# Fitting an antibody to a surface of RelE

How does an antibody hold a surface where aromatic rings and prolines lie beside a charged arginine? The rings need nonpolar company, while the arginine and the exposed backbone need polar partners if they are to give up their water. This site on the bacterial addiction module toxin RelE poses that problem.

Target sequence: MQWQVKFFQNYRGDYPVKDFIMKQDEKTYAKILALIKLLNNNGPFIRPPYVKKIIDNVWELRITGKTQIRIFYIYFNNIFYLLHIFIKKTQKTPNNEIKIALDRARRII

Starting antibody Fv: VH: EVQLVQSGAEVKKPGESLKISCKGSGYTFTKFPIAWVRQMPGKGLEWMGMINPKLDATRYSPSFQGQVTISADKSITTAYLQWSSLKASDTAMYYCARARSPDSYAFKYWGQGTLVTVSS VL: DIVMTQTPLSSPVTLGQPASISCRSSQSLLNLLGENELSWLQQRPGQPPRLLIYKASTRASGVPDRFSGSGAGTDFTLKISRVEAEDVGVYYCMQSLEFPFTFGGGTKVEIK

Antibody residues carry H: for the heavy chain or L: for the light chain, and residues without a prefix belong to RelE. Numbering runs sequentially along each chain and follows no antibody scheme. All structures and binding changes come from a model's prediction of each variant's interface, and none is measured. Each round is compared with the parent sequence, the best design up to that point.

## Round 1: L to K at position H:55, P to D at position H:102

Q: H:L55 in CDR-H2 rests against P44 and Y75, while H:P102 in CDR-H3 grazes R47 and P48. What happens when both become charged?

A: Predicted binding is reduced, and the parent sequence stays. H:K55 keeps P44 but loses Y75, and H:D102 remains marginal. Lost nonpolar contact may be the cost, though neither mutation is tested alone.

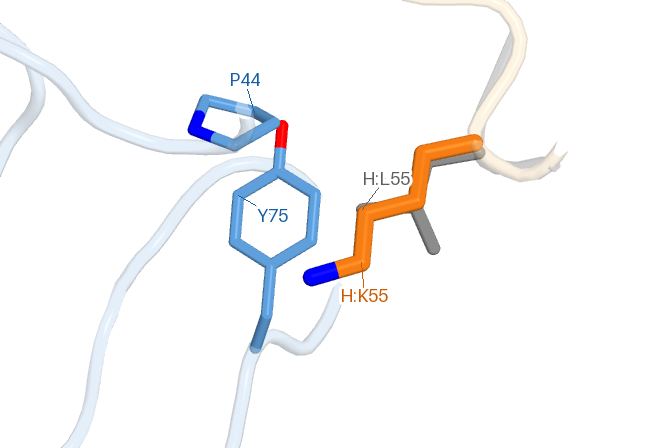
L to K at position H:55 near P44 and Y75, with the old side chain gray, the new one orange and target residues blue. In every panel, a dashed line is a polar contact in that particular model; only those that persist from model to model count as bonds in the text.

## Round 2: D to V at position H:103

Q: H:D103 in CDR-H3 touches P48 and hydrogen-bonds to R47 through its backbone. How does valine fare?

A: It is strongly disfavored by the calculation and dropped. The model cannot place the antibody reliably. Valine branches close to the backbone, which might strain this loop.

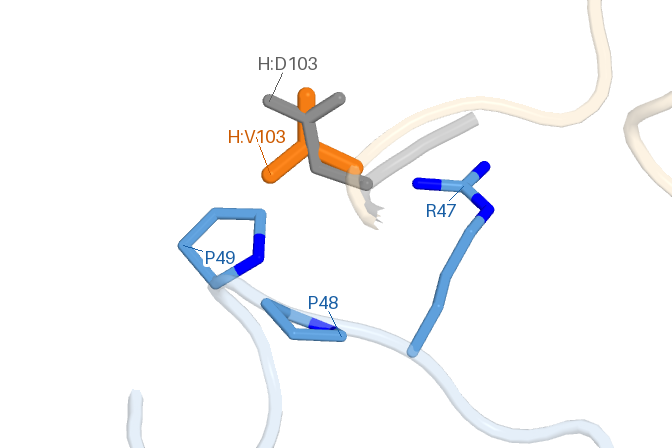
D to V at position H:103, with R47, P48 and P49.

## Round 3: P to E at position H:102, E to D at position L:37

Q: H:P102 only brushes R47 and P48, and L:E37 in CDR-L1 forms a salt bridge with R47. What comes of adding one acid and shortening another?

A: Predicted affinity is higher, and both mutations enter the parent sequence. H:E102 settles against P48 and L:D37 keeps the salt bridge, although L:N31 loses its hydrogen bond to Y50. A better fit around R47 and P48 is plausible, but the credit cannot be divided.

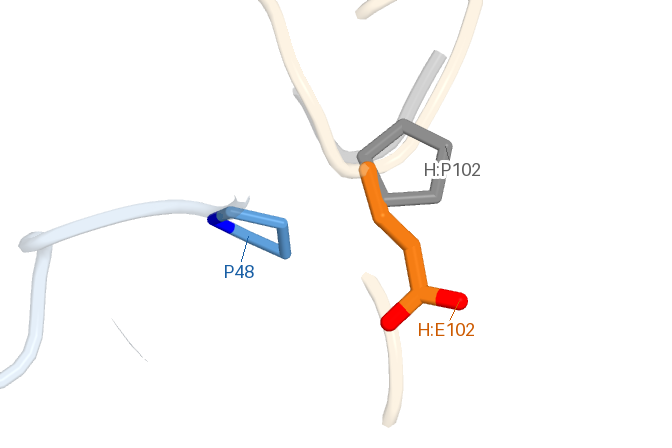
P to E at position H:102, beside P48.

## Round 4: D to Y at position H:103, S to F at position H:104

Q: H:D103 contacts R47 and P48, while its neighbor H:S104 hardly reaches R47. What do adjacent aromatic rings do here?

A: They are predicted to destabilize the complex greatly, and neither is kept. No dependable binding geometry emerges. Either ring, or the pair, could crowd CDR-H3.

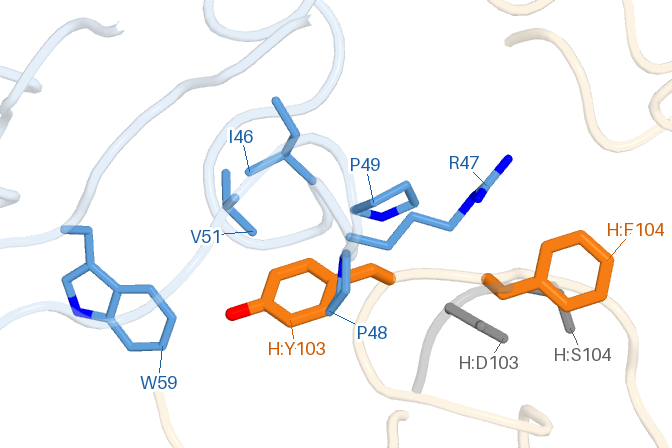
D to Y at position H:103 and S to F at position H:104, laid onto the earlier design's pose near R47, P48, P49 and W59.

## Round 5: N to W at position H:52

Q: H:N52 in CDR-H2 hydrogen-bonds to the P44 backbone and lies against F45. What follows from tryptophan?

A: Predicted affinity is far lower, so asparagine stays. The modelled complex is uncertain, but the bulky indole probably cannot reproduce the small amide's hydrogen bond in the same space.

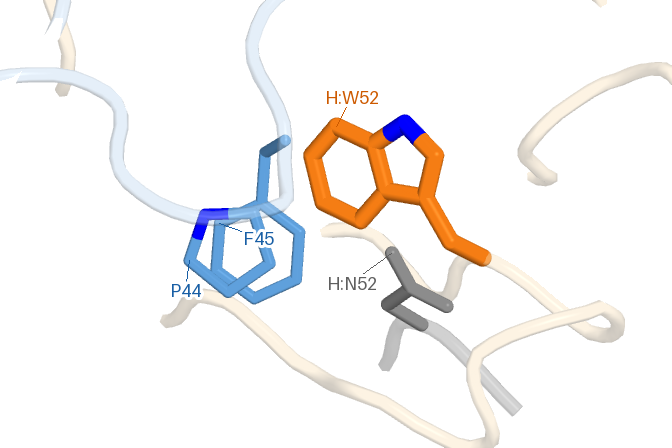
N to W at position H:52, with P44 and F45.

## Round 6: S to G at position H:104, Y to N at position H:105

Q: H:S104 skims R47, while H:Y105 leans on it and hydrogen-bonds to the F45 backbone. What if both CDR-H3 residues shrink?

A: Predicted binding is sharply reduced, and the pair is set aside. The antibody has no clear placement. Removing the ring may uncover R47, and glycine may loosen the loop.

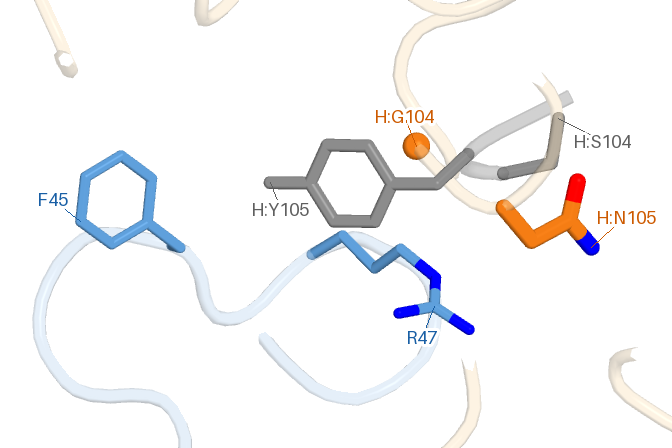
Y to N at position H:105 and S to G at position H:104, with F45 and R47.

## Round 7: M to V at position H:50, N to Y at position L:31

Q: H:M50 in CDR-H2 meets F45, and L:N31 in CDR-L1 now has only faint contact with R47 and Y50. How do these replacements compare?

A: The calculation strongly disfavors them, leaving the parent sequence intact. With no trustworthy structure, the cause is open: valine may fall short of F45, or tyrosine may lack room.

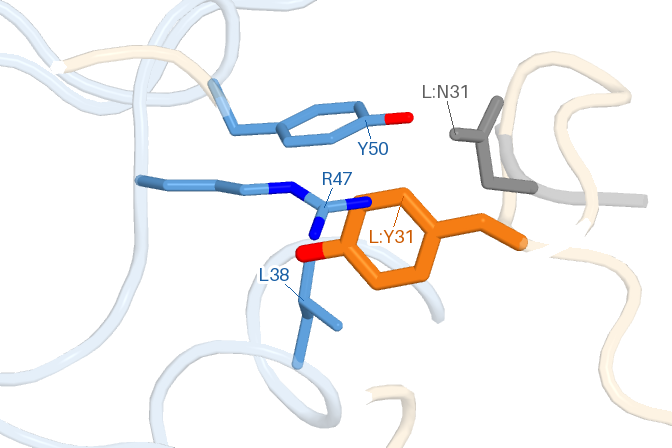
N to Y at position L:31, with L38, R47 and Y50.

## Round 8: P to S at position H:33, Y to W at position H:105

Q: H:P33 in CDR-H1 sits against F45, while H:Y105 bonds to that residue's backbone and touches R47. What do serine and tryptophan bring?

A: Predicted affinity is much lower, and both are discarded. The new contacts are unresolved. Either could disturb the surroundings of F45, since serine offers less nonpolar surface and tryptophan lacks tyrosine's hydroxyl.

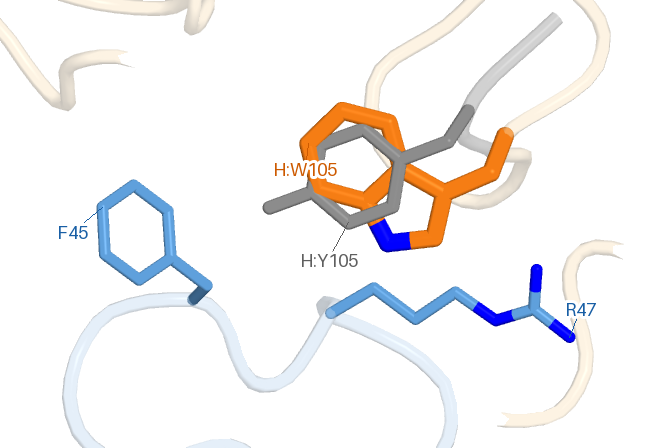
Y to W at position H:105, with F45 and R47.

## Round 9: L to W at position H:55, D to Y at position H:103

Q: H:L55 covers P44 and Y75, and H:D103 engages R47 and P48. What if both become aromatic?

A: Predicted binding is improved, and both are carried forward. H:W55 adds W59 to the leucine's contacts. H:Y103 keeps the backbone bond to R47 and spans P48 and P49, while L:L32 loses touch with I63.

Broad rings suit proline and aromatic surfaces, which may explain the joint gain. H:Y103 also appears in round 4, so suspicion there shifts toward H:F104 or the pairing.

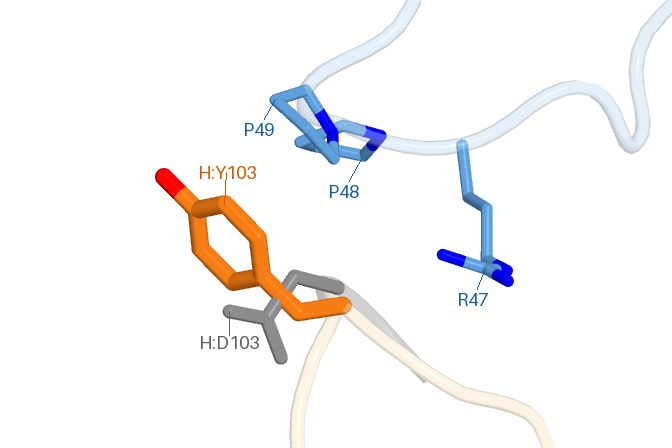
D to Y at position H:103, with R47, P48 and P49.

## Round 10: N to W at position H:52, L to Y at position L:32

Q: H:N52 contacts P44 and F45, while L:L32 in CDR-L1 rests on Y50 and makes a backbone hydrogen bond to it. What is the effect of enlarging both?

A: The pair is predicted to destabilize the complex severely and is not retained. No reliable arrangement is found. H:W52 could suffice to explain this, given round 5, so little is learned about L:Y32.

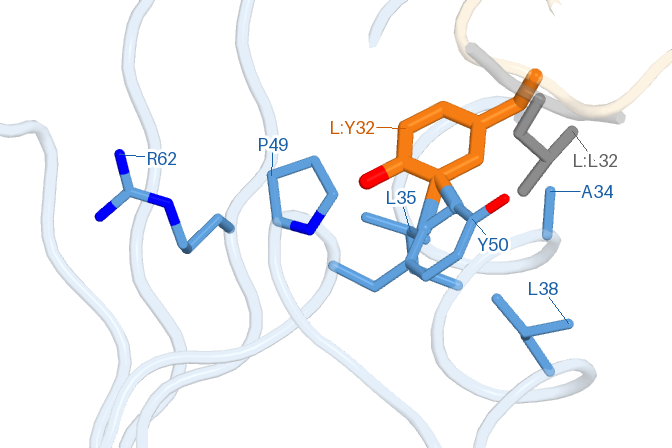
L to Y at position L:32, with A34, L38, P49 and Y50.

## Round 11: D to G at position L:37, F to Y at position L:99

Q: L:D37 pairs with the charge of R47, and L:F99 in CDR-L3 lies against N42 and F45. What happens on removing the acid and adding a hydroxyl?

A: Predicted binding is greatly reduced, and the parent sequence stands. The model leaves the docking uncertain. Glycine cannot form the salt bridge, but the tyrosine may also contribute.

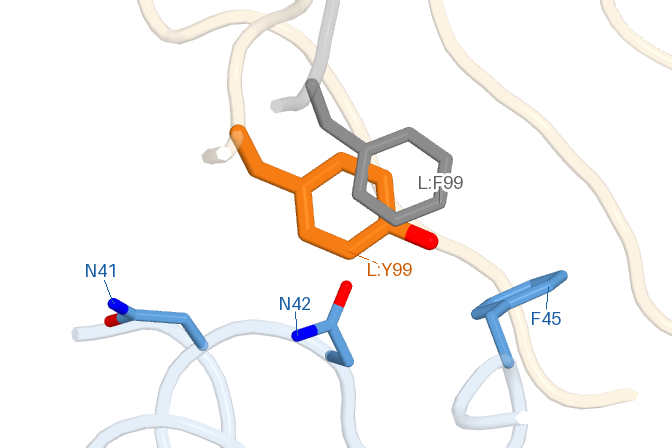
F to Y at position L:99, with N41, N42 and F45.

## Round 12: R to V at position H:59

Q: H:R59 in CDR-H2 hydrogen-bonds to the backbones of M1 and N41 and touches M1, W3 and F45. How does a short nonpolar side chain compare?

A: It is favored by the calculation and joins the parent sequence. H:V59 gives up the hydrogen bonds and the M1 contact but keeps W3 and F45. Arginine's bonds perhaps fail to repay the cost of restraining a long, charged side chain beside these rings.

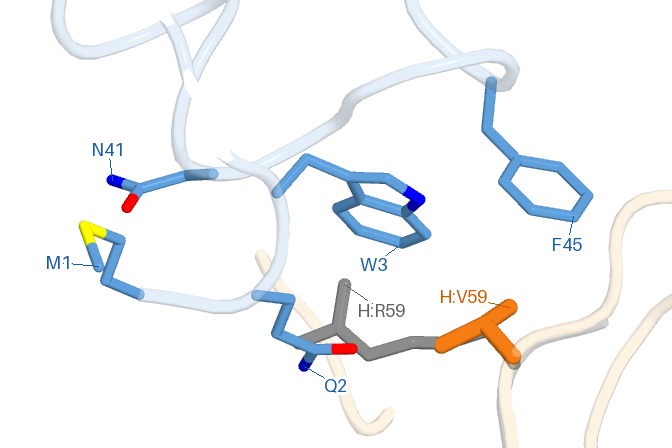
R to V at position H:59, with M1, W3, N41 and F45.

## Round 13: F to N at position L:99

Q: L:F99 now nestles among W3, N42 and F45. What does a small amide do in its place?

A: Predicted affinity is far lower, so phenylalanine remains. L:N99 merely brushes M1 and N42, and H:V59 loses W3. The phenyl ring appears to support a nonpolar cluster involving both antibody chains.

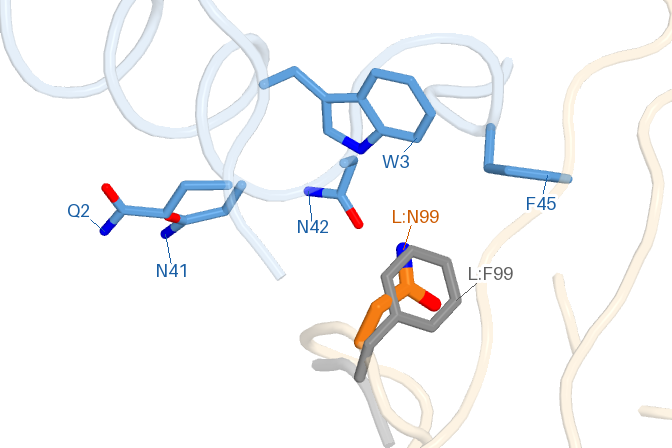
F to N at position L:99, with W3, N42 and F45.

## Round 14: Y to V at position H:103

Q: H:Y103 lies across P48 and P49, its backbone bonded to R47. How does valine fare in this setting?

A: It is heavily disfavored by the calculation, and tyrosine stays. H:V103 preserves the backbone bond and the P48 contact but misses P49. Lost reach probably matters, although valine also trails aspartate in round 2, suggesting that its branched shape is a further liability.

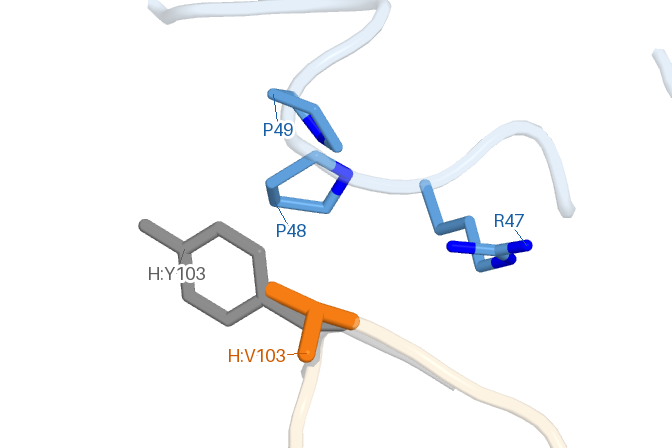
Y to V at position H:103, with R47, P48 and P49.

## Round 15: F to Y at position L:99

Q: L:F99 contacts W3, N42 and F45. What does an added hydroxyl do on its own?

A: Predicted binding is sharply reduced, and the mutation is dropped. L:Y99 retains N42 and F45 but loses W3. As with asparagine, a polar group seems poorly accommodated, which could also account for round 11.

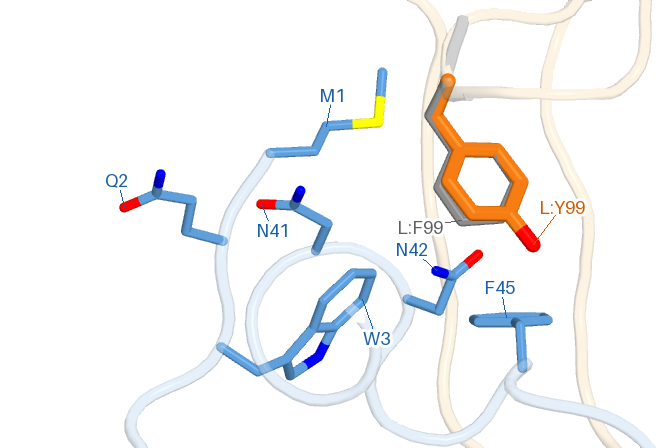
F to Y at position L:99, with W3, N42 and F45.

## Round 16: S to R at position H:104

Q: H:S104 makes only glancing contact with R47. What results from a long, positive side chain?

A: It is predicted to destabilize the complex greatly, so serine is kept. H:R104 still scarcely meets R47. Elsewhere, H:K54 comes near the like-charged K53, and L:L32 loses its backbone bond to Y50. The local contacts explain little, though repulsion or crowding might shift the antibody.

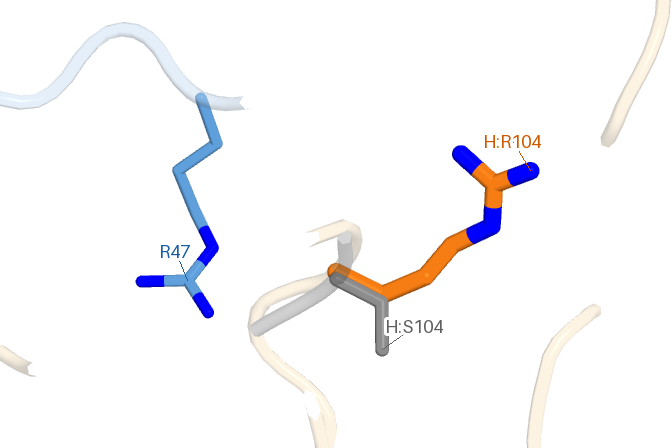
S to R at position H:104, beside R47.

## Round 17: V to A at position H:59, D to T at position L:37

Q: H:V59 touches W3 and F45, and L:D37 forms the salt bridge with R47. What if one is trimmed and the other made neutral?

A: Predicted affinity is much lower, and neither is adopted. H:A59 keeps only F45, L:T37 has no stable target contact, and H:K54 loses its contact with W59. New hydrogen bonds link the H:S101 and H:E102 backbones to R47, and L:N31 to Y50, but apparently cannot offset the combined losses.

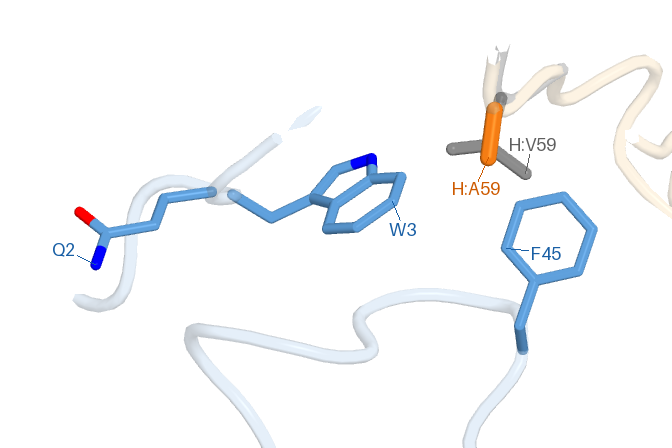
V to A at position H:59, with Q2, W3 and F45.

## The resulting design

The best design of the series is the round 12 variant: VH: EVQLVQSGAEVKKPGESLKISCKGSGYTFTKFPIAWVRQMPGKGLEWMGMINPKWDATVYSPSFQGQVTISADKSITTAYLQWSSLKASDTAMYYCARARSEYSYAFKYWGQGTLVTVSS VL: DIVMTQTPLSSPVTLGQPASISCRSSQSLLNLLGENDLSWLQQRPGQPPRLLIYKASTRASGVPDRFSGSGAGTDFTLKISRVEAEDVGVYYCMQSLEFPFTFGGGTKVEIK

It carries H:W55, H:V59, H:E102, H:Y103 and L:D37. Its predicted binding is greatly improved over the start, and its interface is modelled with confidence.

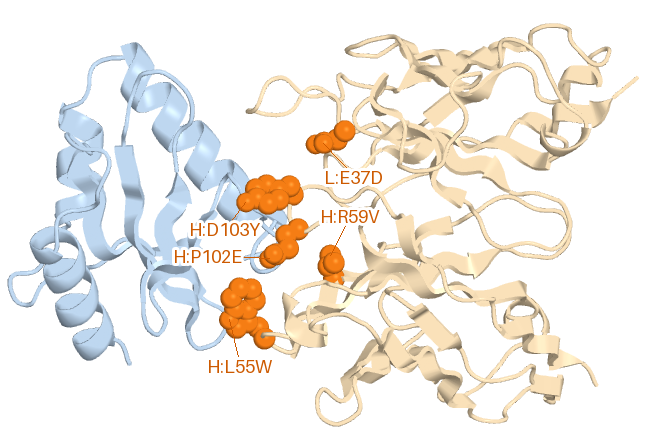
The whole final complex, with RelE pale blue, the antibody pale orange and side chains that differ from the start as orange spheres.

## What this target wants from a binder

The predictions favor a close nonpolar fit around the RelE loop running from P44 to Y50. F45 is surrounded by H:P33, H:M50, H:N52, H:V59 and L:F99. Single mutations support compact valine over arginine at H:59, and phenylalanine over tyrosine or asparagine at L:99, where the ring also reaches W3. Large aromatics are favored together at H:55, against P44, W59 and Y75, and at H:103, across P48 and P49. L:L32 and L:L33 cover Y50.

The favored designs also supply well-placed polar partners: a small amide at H:52 for the P44 backbone, tyrosine at H:105 for the F45 backbone, and an acid at L:37 for R47. The evidence for H:Y105 and L:D37, as for H:E102 beside P48, comes only from paired mutations.

The predictions argue against tryptophan at H:52, valine at H:103, arginine and probably other bulky residues at H:104, and polar groups at L:99.